Client: The target is phosphate acetyltransferase from Pseudomonadota: MSVGMSAFCARVYTEDDRKRYRLLAQDDSNDLDEGRYRLPEPLIASMFSFILGTDLPGFGTNYLKQKMHFIRPAYFGEQLTATVTISQLRPEKNLVNLQTTCRNASGELVCSGEALVLAKDVRDRTPVEV

The starting minibinder is: DLLIELFGFFIAQLSIAIFKLEEAIENGEENIKEKKKMKKKAKKLLKKMKKVLKKDPGNEKKIEKLIKKAIKEIKKIAKKIKKLFKGFLVKLN

Predicted structure:
């Protein structure tokens, strides 16, 4: 892996997701903004966790630090794209710094931030199965 | 699946809380004995959450229970180290 490598995921959180989130998180808030339900910030953050744990750096990644700045509201029913980009590597310590951004369907920045993670480069070995 | 996505999120948040607690212990902050006990309990919970995610991800009741426990432990750690967990963690409860 190298500085500047990136990975992304796209997600549309639905009305069914909203109902389930309210029950699971015990969040009775009804954040209606001009006729649209606002997306809770934990769901945006979960997109970054998904990429970090499944793609880049991938399986075995452990979060150490996280900073996020929420710039614009996001809403259920719209497509969001979360991107993580390697900004610094400290291979001797297995540390990776990443920039984290989330954009809406119009390309507008919803969230910016950074993460520090402990990544296990599976000892520079290719996995047995792909 | 929203449940698995939230489970992964809380695994990450618990991991962050443990790291902050380790920093507090390393820096020689007060109540070291109590902080080490909290760290041990939190690491045990994190290990269990990771095991369930890997081996039993279809067990929705267990995952919901573990999410609730993680939220509780994260809040205890944040209060003990008097470092502000800003933003969304407070809003979840």
């Amino acid at each position: 892996m190298s500085v500047g490598m990136s990975a992304f995921c796209a997600r549309v959180y639905t009305e069914d997701d909203r109902k389930r989130y309210r029950l699971l998180a015990q969040d009775d808030s009804n954040d209606l903004d001009e006729g649209r339900y606002r997306l809770p910030e934990p769901l945006i953050a979960s997109m970054f966790s998904f990429i970090l744990g499944t793609d880049l750096p991938g399986f075995g990644t452990n979060y150490l630090k996280q900073k996020m700045h929420f710039i614009r509201p996001a809403y259920f029913g719209e497509q969001l794209t979360a991107t993580v980009t390697i900004s610094q590597l400290r291979p001797e310590k297995n540390l990776v710094n990443l920039q984290t951004t989330c954009r809406n369907a119009s390309g507008e920045l919803v969230c910016s931030g950074e993460a520090l993670v402990l990544a296990k480069d599976v000892r520079d070995r290719t996995p047995v199965e792909v | 699946d929203l449940l698995i996505e939230l489970f992964g999120f809380f695994i990450a948040q618990l991991s962050i809380a443990i790291f902050k607690l380790e920093e507090a212990i390393e820096n020689g902050e007060e109540n070291i004995k109590e902080k080490k006990k909290m760290k041990k309990k939190a690491k045990k919970l994190l290990k269990k959450m990771k095991k369930v995610l890997k081996k039993d991800p279809g067990n929705e009741k267990k995952i919901e229970k573990l999410i609730k426990k993680a939220i509780k432990e994260i809040k205890k750690i944040a209060k003990k180290i008097k470092k502000l967990f800003k933003g969304f963690l407070v809003k979840l409860n």

Consultant: Every structure and every change in binding here is a prediction, not a measurement.

Client: With the starting design as the reference, what do D1E and L92T do to complex formation?

Consultant: They are predicted to disfavour it, so neither is kept. Binder D1 forms a salt bridge with target R20, which the longer glutamate only grazes. Binder L92, also in a loop, loses its faint contact with target P42 as threonine. Either loss could be responsible.

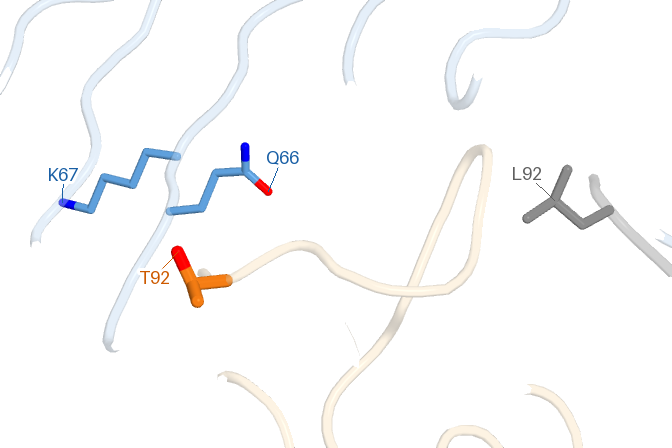
L92T near target Q66 and K67, with the old binder laid onto the new pose, the old side chain gray, the new one orange and target residues blue. The close-ups each come from a single predicted structure, whose polar contacts are dashed; the discussion ignores those that don't recur across predictions.

Client: My colleague thinks the D1M variant binds more poorly than the reference. Is that so?

Consultant: The prediction agrees, and the reference stays. Uncharged methionine gives up the salt bridge to target R20 and only brushes target R11, apparently a poor trade in this setting.

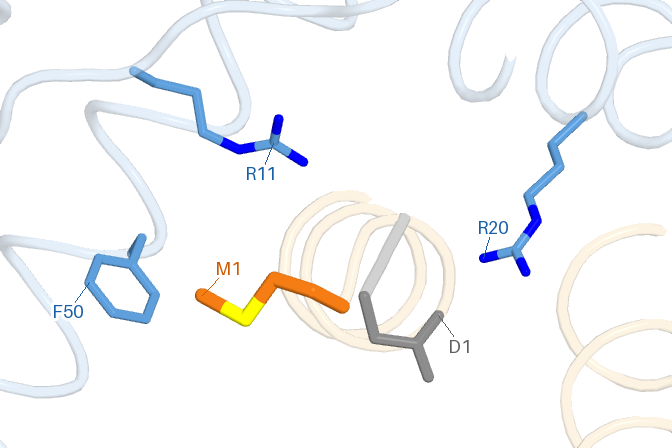
D1M with target R11, R20 and F50.

Client: Do F19L and K50R together raise binding?

Consultant: No, predicted binding falls sharply, so both are dropped. In helix 1, binder F19 lies against target L64 and K65, while the smaller leucine reaches only L64. Binder E23 also loses its salt bridge to target K65. In helix 2, arginine keeps binder K50's hydrogen bond to target N62, so I suspect the missing ring more.

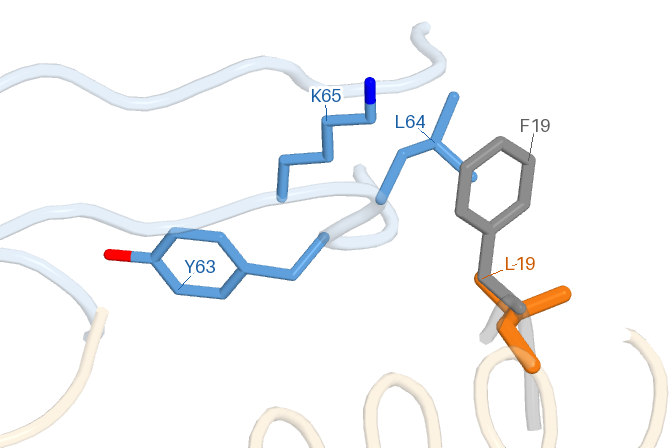
F19L with target Y63, L64 and K65.

Client: True or false: I16N changes binding very little.

Consultant: False; modelled binding deteriorates greatly, and I16 stays. This binder isoleucine rests on the target strand at Y63, L64 and K65, which asparagine scarcely touches. A polar amide is probably a poor substitute for hydrophobic packing there.

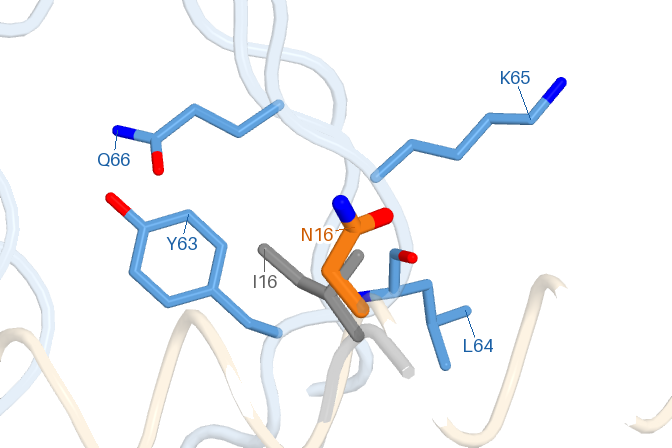
I16N with target Y63, L64, K65 and Q66.

Client: How would binding shift with E5W and S15N?

Consultant: It is expected to weaken, so neither is adopted. Tryptophan trades binder E5's salt bridge with target R11 for packing on target R11, S46, M47 and F50, plus hydrogen bonds to Y13 and S46. Asparagine keeps binder S15's hydrogen bond to the backbone of target Y63 and adds contact with target N62. Elsewhere, binder D1 loses target R20 and binder F88 loses target P42, which may outweigh the gains.

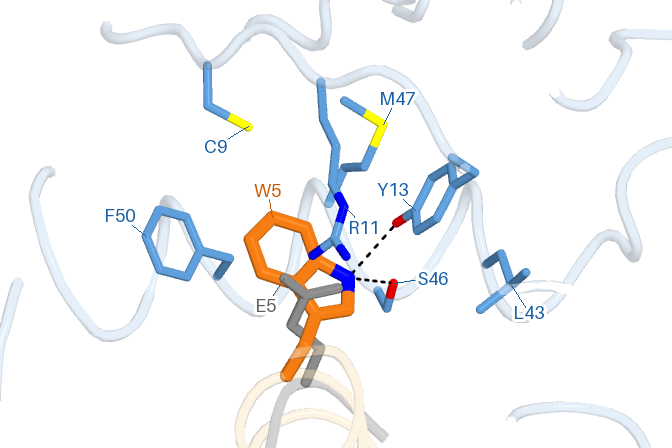
E5W with target R11, Y13, S46, M47 and F50.

Client: What do you predict for complex formation with L6V and A12Y?

Consultant: It is strongly disfavoured in the model, and the reference stands. Binder L6 fills a hydrophobic patch of target Y21, L24 and L43, where valine reaches only L24. Tyrosine keeps binder A12's contact with target Y63 and adds S49. Lost packing at 6 or crowding at 12 could explain the drop.

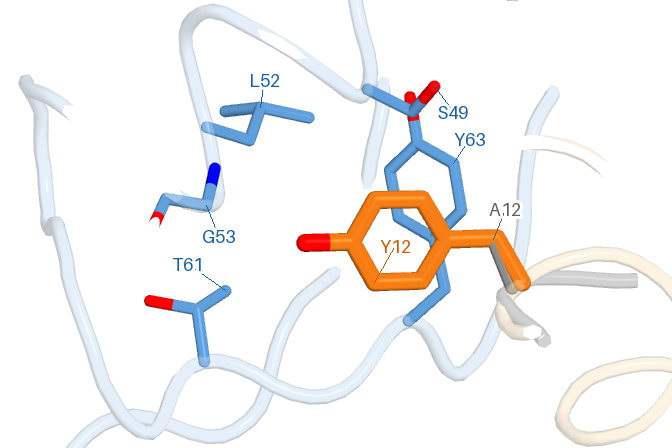
A12Y with target S49, T61 and Y63.

Client: My colleague expects K68R to bind worse. Do you?

Consultant: No, predicted binding is comparable, and K68 stays. This helix 3 residue of the binder just skims target Q26. Arginine also skims target L23 and L24, probably too lightly to matter.

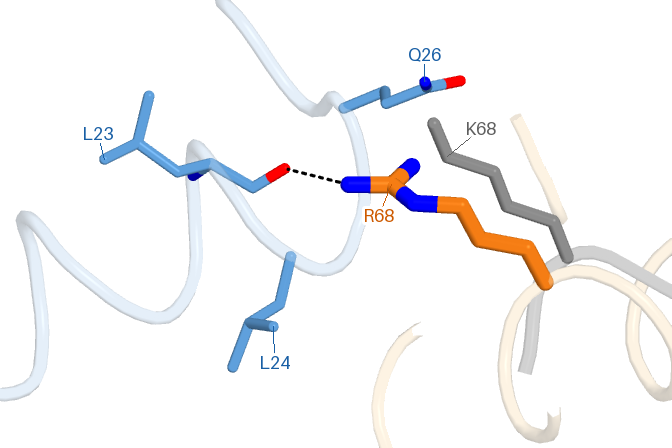
K68R with target L23, L24 and Q26.

Client: Say whether F9H raises binding.

Consultant: It doesn't; computed binding drops steeply, so F9 remains. The binder's phenyl ring covers P42, A45 and S46 on a target helix. The smaller, more polar histidine misses P42, and binder F88 loses that proline too. The site seems to need a large nonpolar ring.

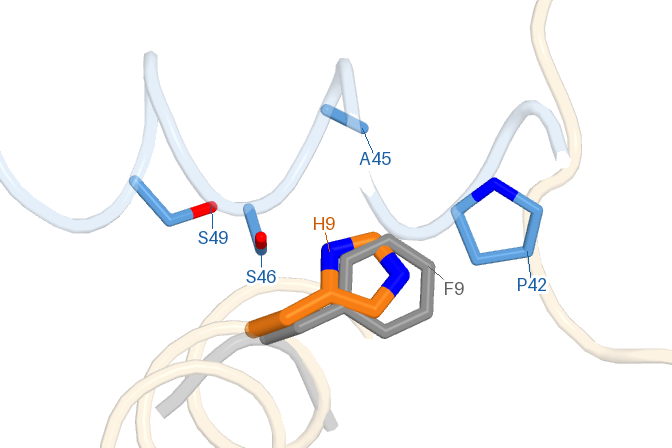
F9H with target P42, A45, S46 and S49.

Client: True or false: F19L with E64D makes little difference.

Consultant: False; predicted binding is far weaker, and both are dropped. Leucine again loses target K65, while shortening binder E64 nearly removes its contact with target L24. Binder S15, E23 and F88 also lose contacts. Two large losses now share F19L, which implicates it without isolating it.

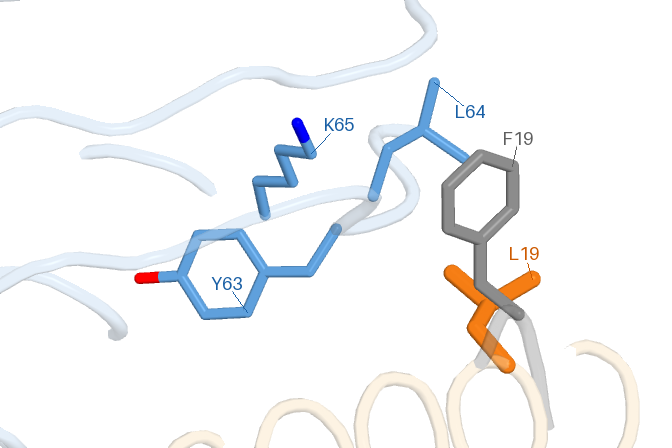
F19L with target Y63, L64 and K65.

Client: What if the binder takes on E23I?

Consultant: Modelled binding weakens, so E23 stays. This helix 1 glutamate pairs with target K65, whereas isoleucine finds no lasting contact. Losing the charge pair is the likely cost.

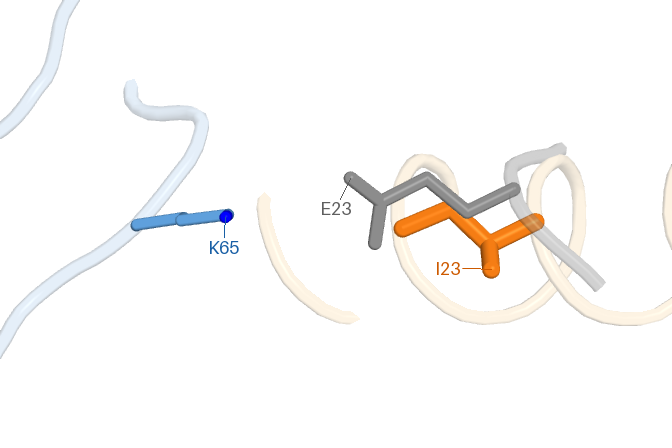
E23I with target K65.

Client: Predict the effect of E5V and Q13M on complex formation.

Consultant: It is predicted to be heavily disfavoured, leaving the reference unchanged. Valine at binder position 5 exchanges the salt bridge with target R11 for contact with S46. Methionine loses binder Q13's hydrogen bond to target Q66 and gains nothing steady. Binder L3 and L6 also leave target L24, so the damage may be spread across several sites.

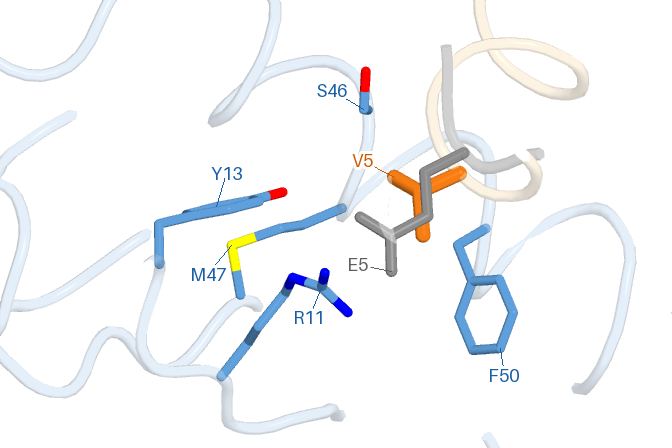
E5V with target R11, Y13, S46, M47 and F50.

Client: Is my colleague right that E5F with L92R binds more poorly?

Consultant: Yes, according to the prediction, so neither is kept. Phenylalanine at binder position 5 lies against target R11, S46, M47 and F50, without the salt bridge. Binder R92 comes close to target R38 and may repel it, and binder F88 loses target P42. The two mutations' effects cannot be separated.

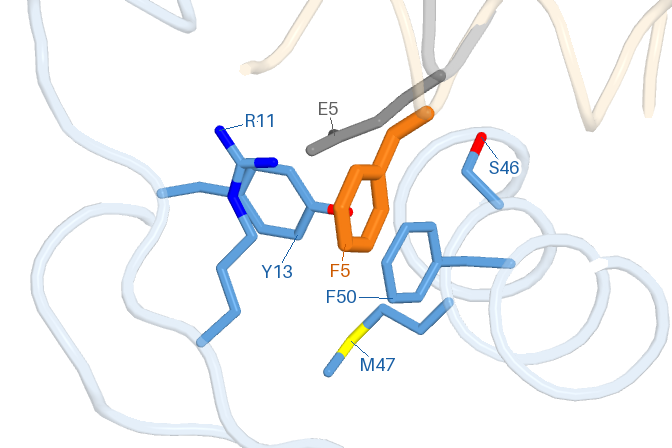
E5F with target R11, Y13, S46, M47 and F50.

Client: Do E22Q and L89D raise binding?

Consultant: No, predicted binding is flat, and the reference stays. Neither binder position, in helix 1 and a loop respectively, holds a steady target contact before or after, which probably explains the tolerance.

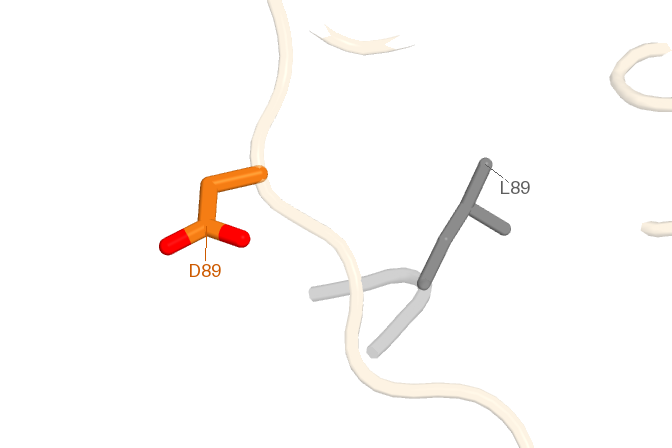
L89D, with the old binder laid onto the new pose and no target residue close enough to draw.

Client: True or false: E5L changes binding very little.

Consultant: True in the model, so it is not adopted. Leucine loses the salt bridge to target R11 but nestles against target R11, Y13 and F50, while binder L92 gains target Y21. Hydrophobic contact can apparently offset the lost charge.

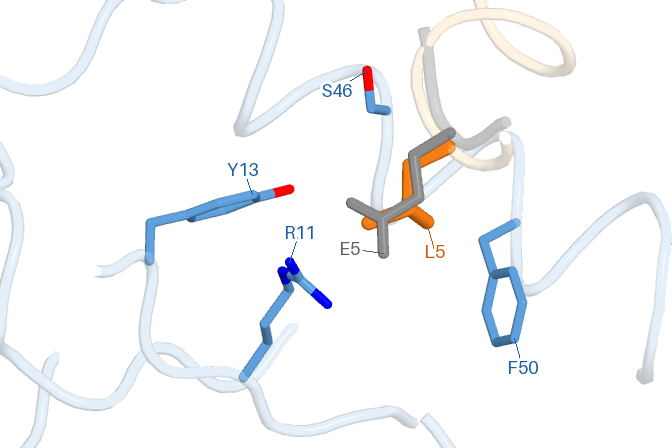
E5L with target R11, Y13, S46 and F50.

Client: How would binding move with E64K?

Consultant: No real shift is expected, and E64 stays. Both side chains reach from the binder's helix 3 to lean on target L24, suggesting that their carbon stems matter more than their charge here.

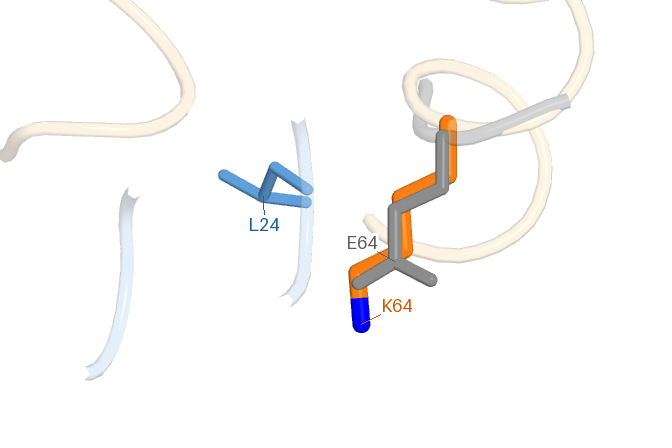
E64K with target L24.

Client: What is the outlook for complex formation with F9V and K50A?

Consultant: It is predicted to be strongly disfavoured, and both are dropped. The model cannot place this variant reliably, so its contacts are unknown. The mutations remove the binder ring that covers target P42, A45 and S46 and the binder lysine that hydrogen-bonds to target N62. The result fits F9H, though K50A may contribute.

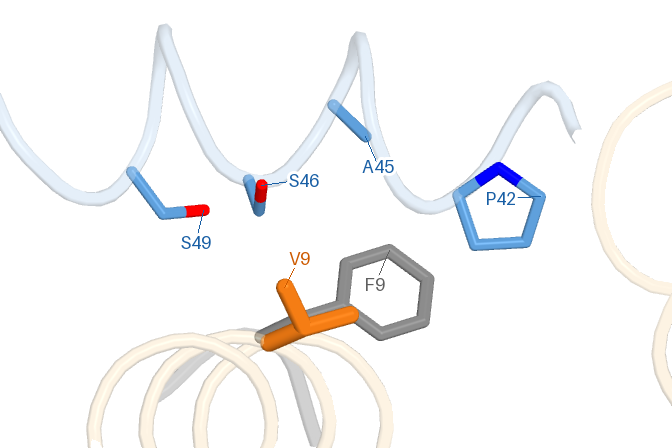
F9V with target P42, A45, S46 and S49.

Client: My colleague thinks E5D binds worse than the reference. Is that true?

Consultant: No, it is predicted to bind more strongly and becomes the reference. Aspartate keeps the salt bridge to target R11, packs against it and hydrogen-bonds to target Y13. The shorter acid may seat helix 1 better, since binder L2 gains target L43 and binder I4 gains target F50. Binder E64 now pairs with target R20, while binder D1 and E23 lose their salt bridges.

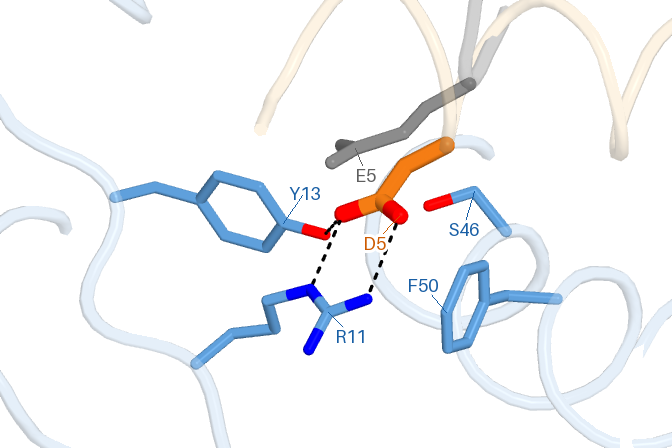
E5D with target R11, Y13, S46 and F50.

Client: On that reference, do D1M and G8H raise binding?

Consultant: They do in the prediction, and both are carried forward. Binder G8 hardly meets target S49, whereas histidine spreads over target S49, F50, G53 and T54. Binder D1 now only grazes target R11, and methionine packs on R11 and F50. A few contacts go, including binder L3's with target L24. D1M hurt earlier, but may cost less with no salt bridge left to lose. Neither mutation can take sole credit.

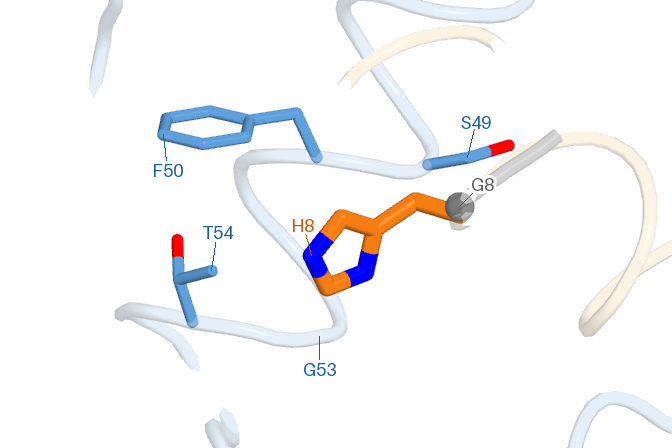
G8H with target S49, F50, G53 and T54.

Client: Which design is best overall?

Consultant: The one carrying D1M, E5D and G8H, with a confidently modelled interface and predicted binding far better than the start: MLLIDLFHFFIAQLSIAIFKLEEAIENGEENIKEKKKMKKKAKKLLKKMKKVLKKDPGNEKKIEKLIKKAIKEIKKIAKKIKKLFKGFLVKLN

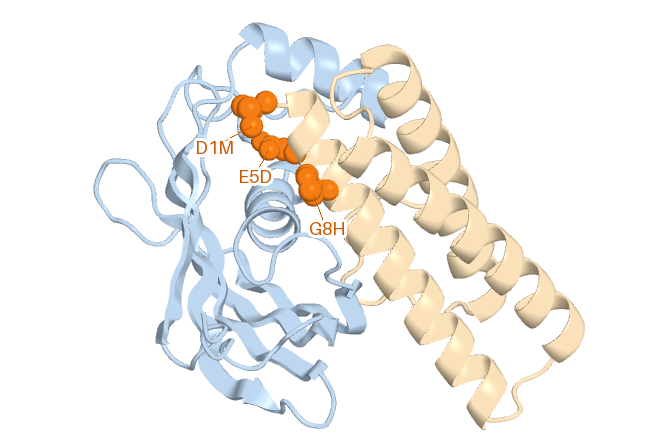
The final complex, with the target pale blue, the binder pale orange and side chains that differ from the start as orange spheres.

Client: What does this target want from a binder?

Consultant: The predictions favour an interface carried by helix 1, with hydrophobic anchors: binder F9 on target P42, A45 and S46, and binder I16 on target Y63. Binder F19 on target L64 and K65, and binder L6 on target Y21, probably belong with them, though neither is changed alone.

At binder position 5, they favour a short acid engaging target R11 and Y13. On that background, binder M1 and H8 together add useful packing around target F50. Binder S15 and K50 supply hydrogen bonds to target Y63 and N62, while acids at binder 60 and 64 pair with target R20.

They argue against smaller or polar anchors, and against removing a salt bridge with little in return, as with E23I. Aromatics at binder position 5 and a positive charge near target R38 are suspect, though seen only in paired mutations. Extra contacts alone do not ensure better predicted binding.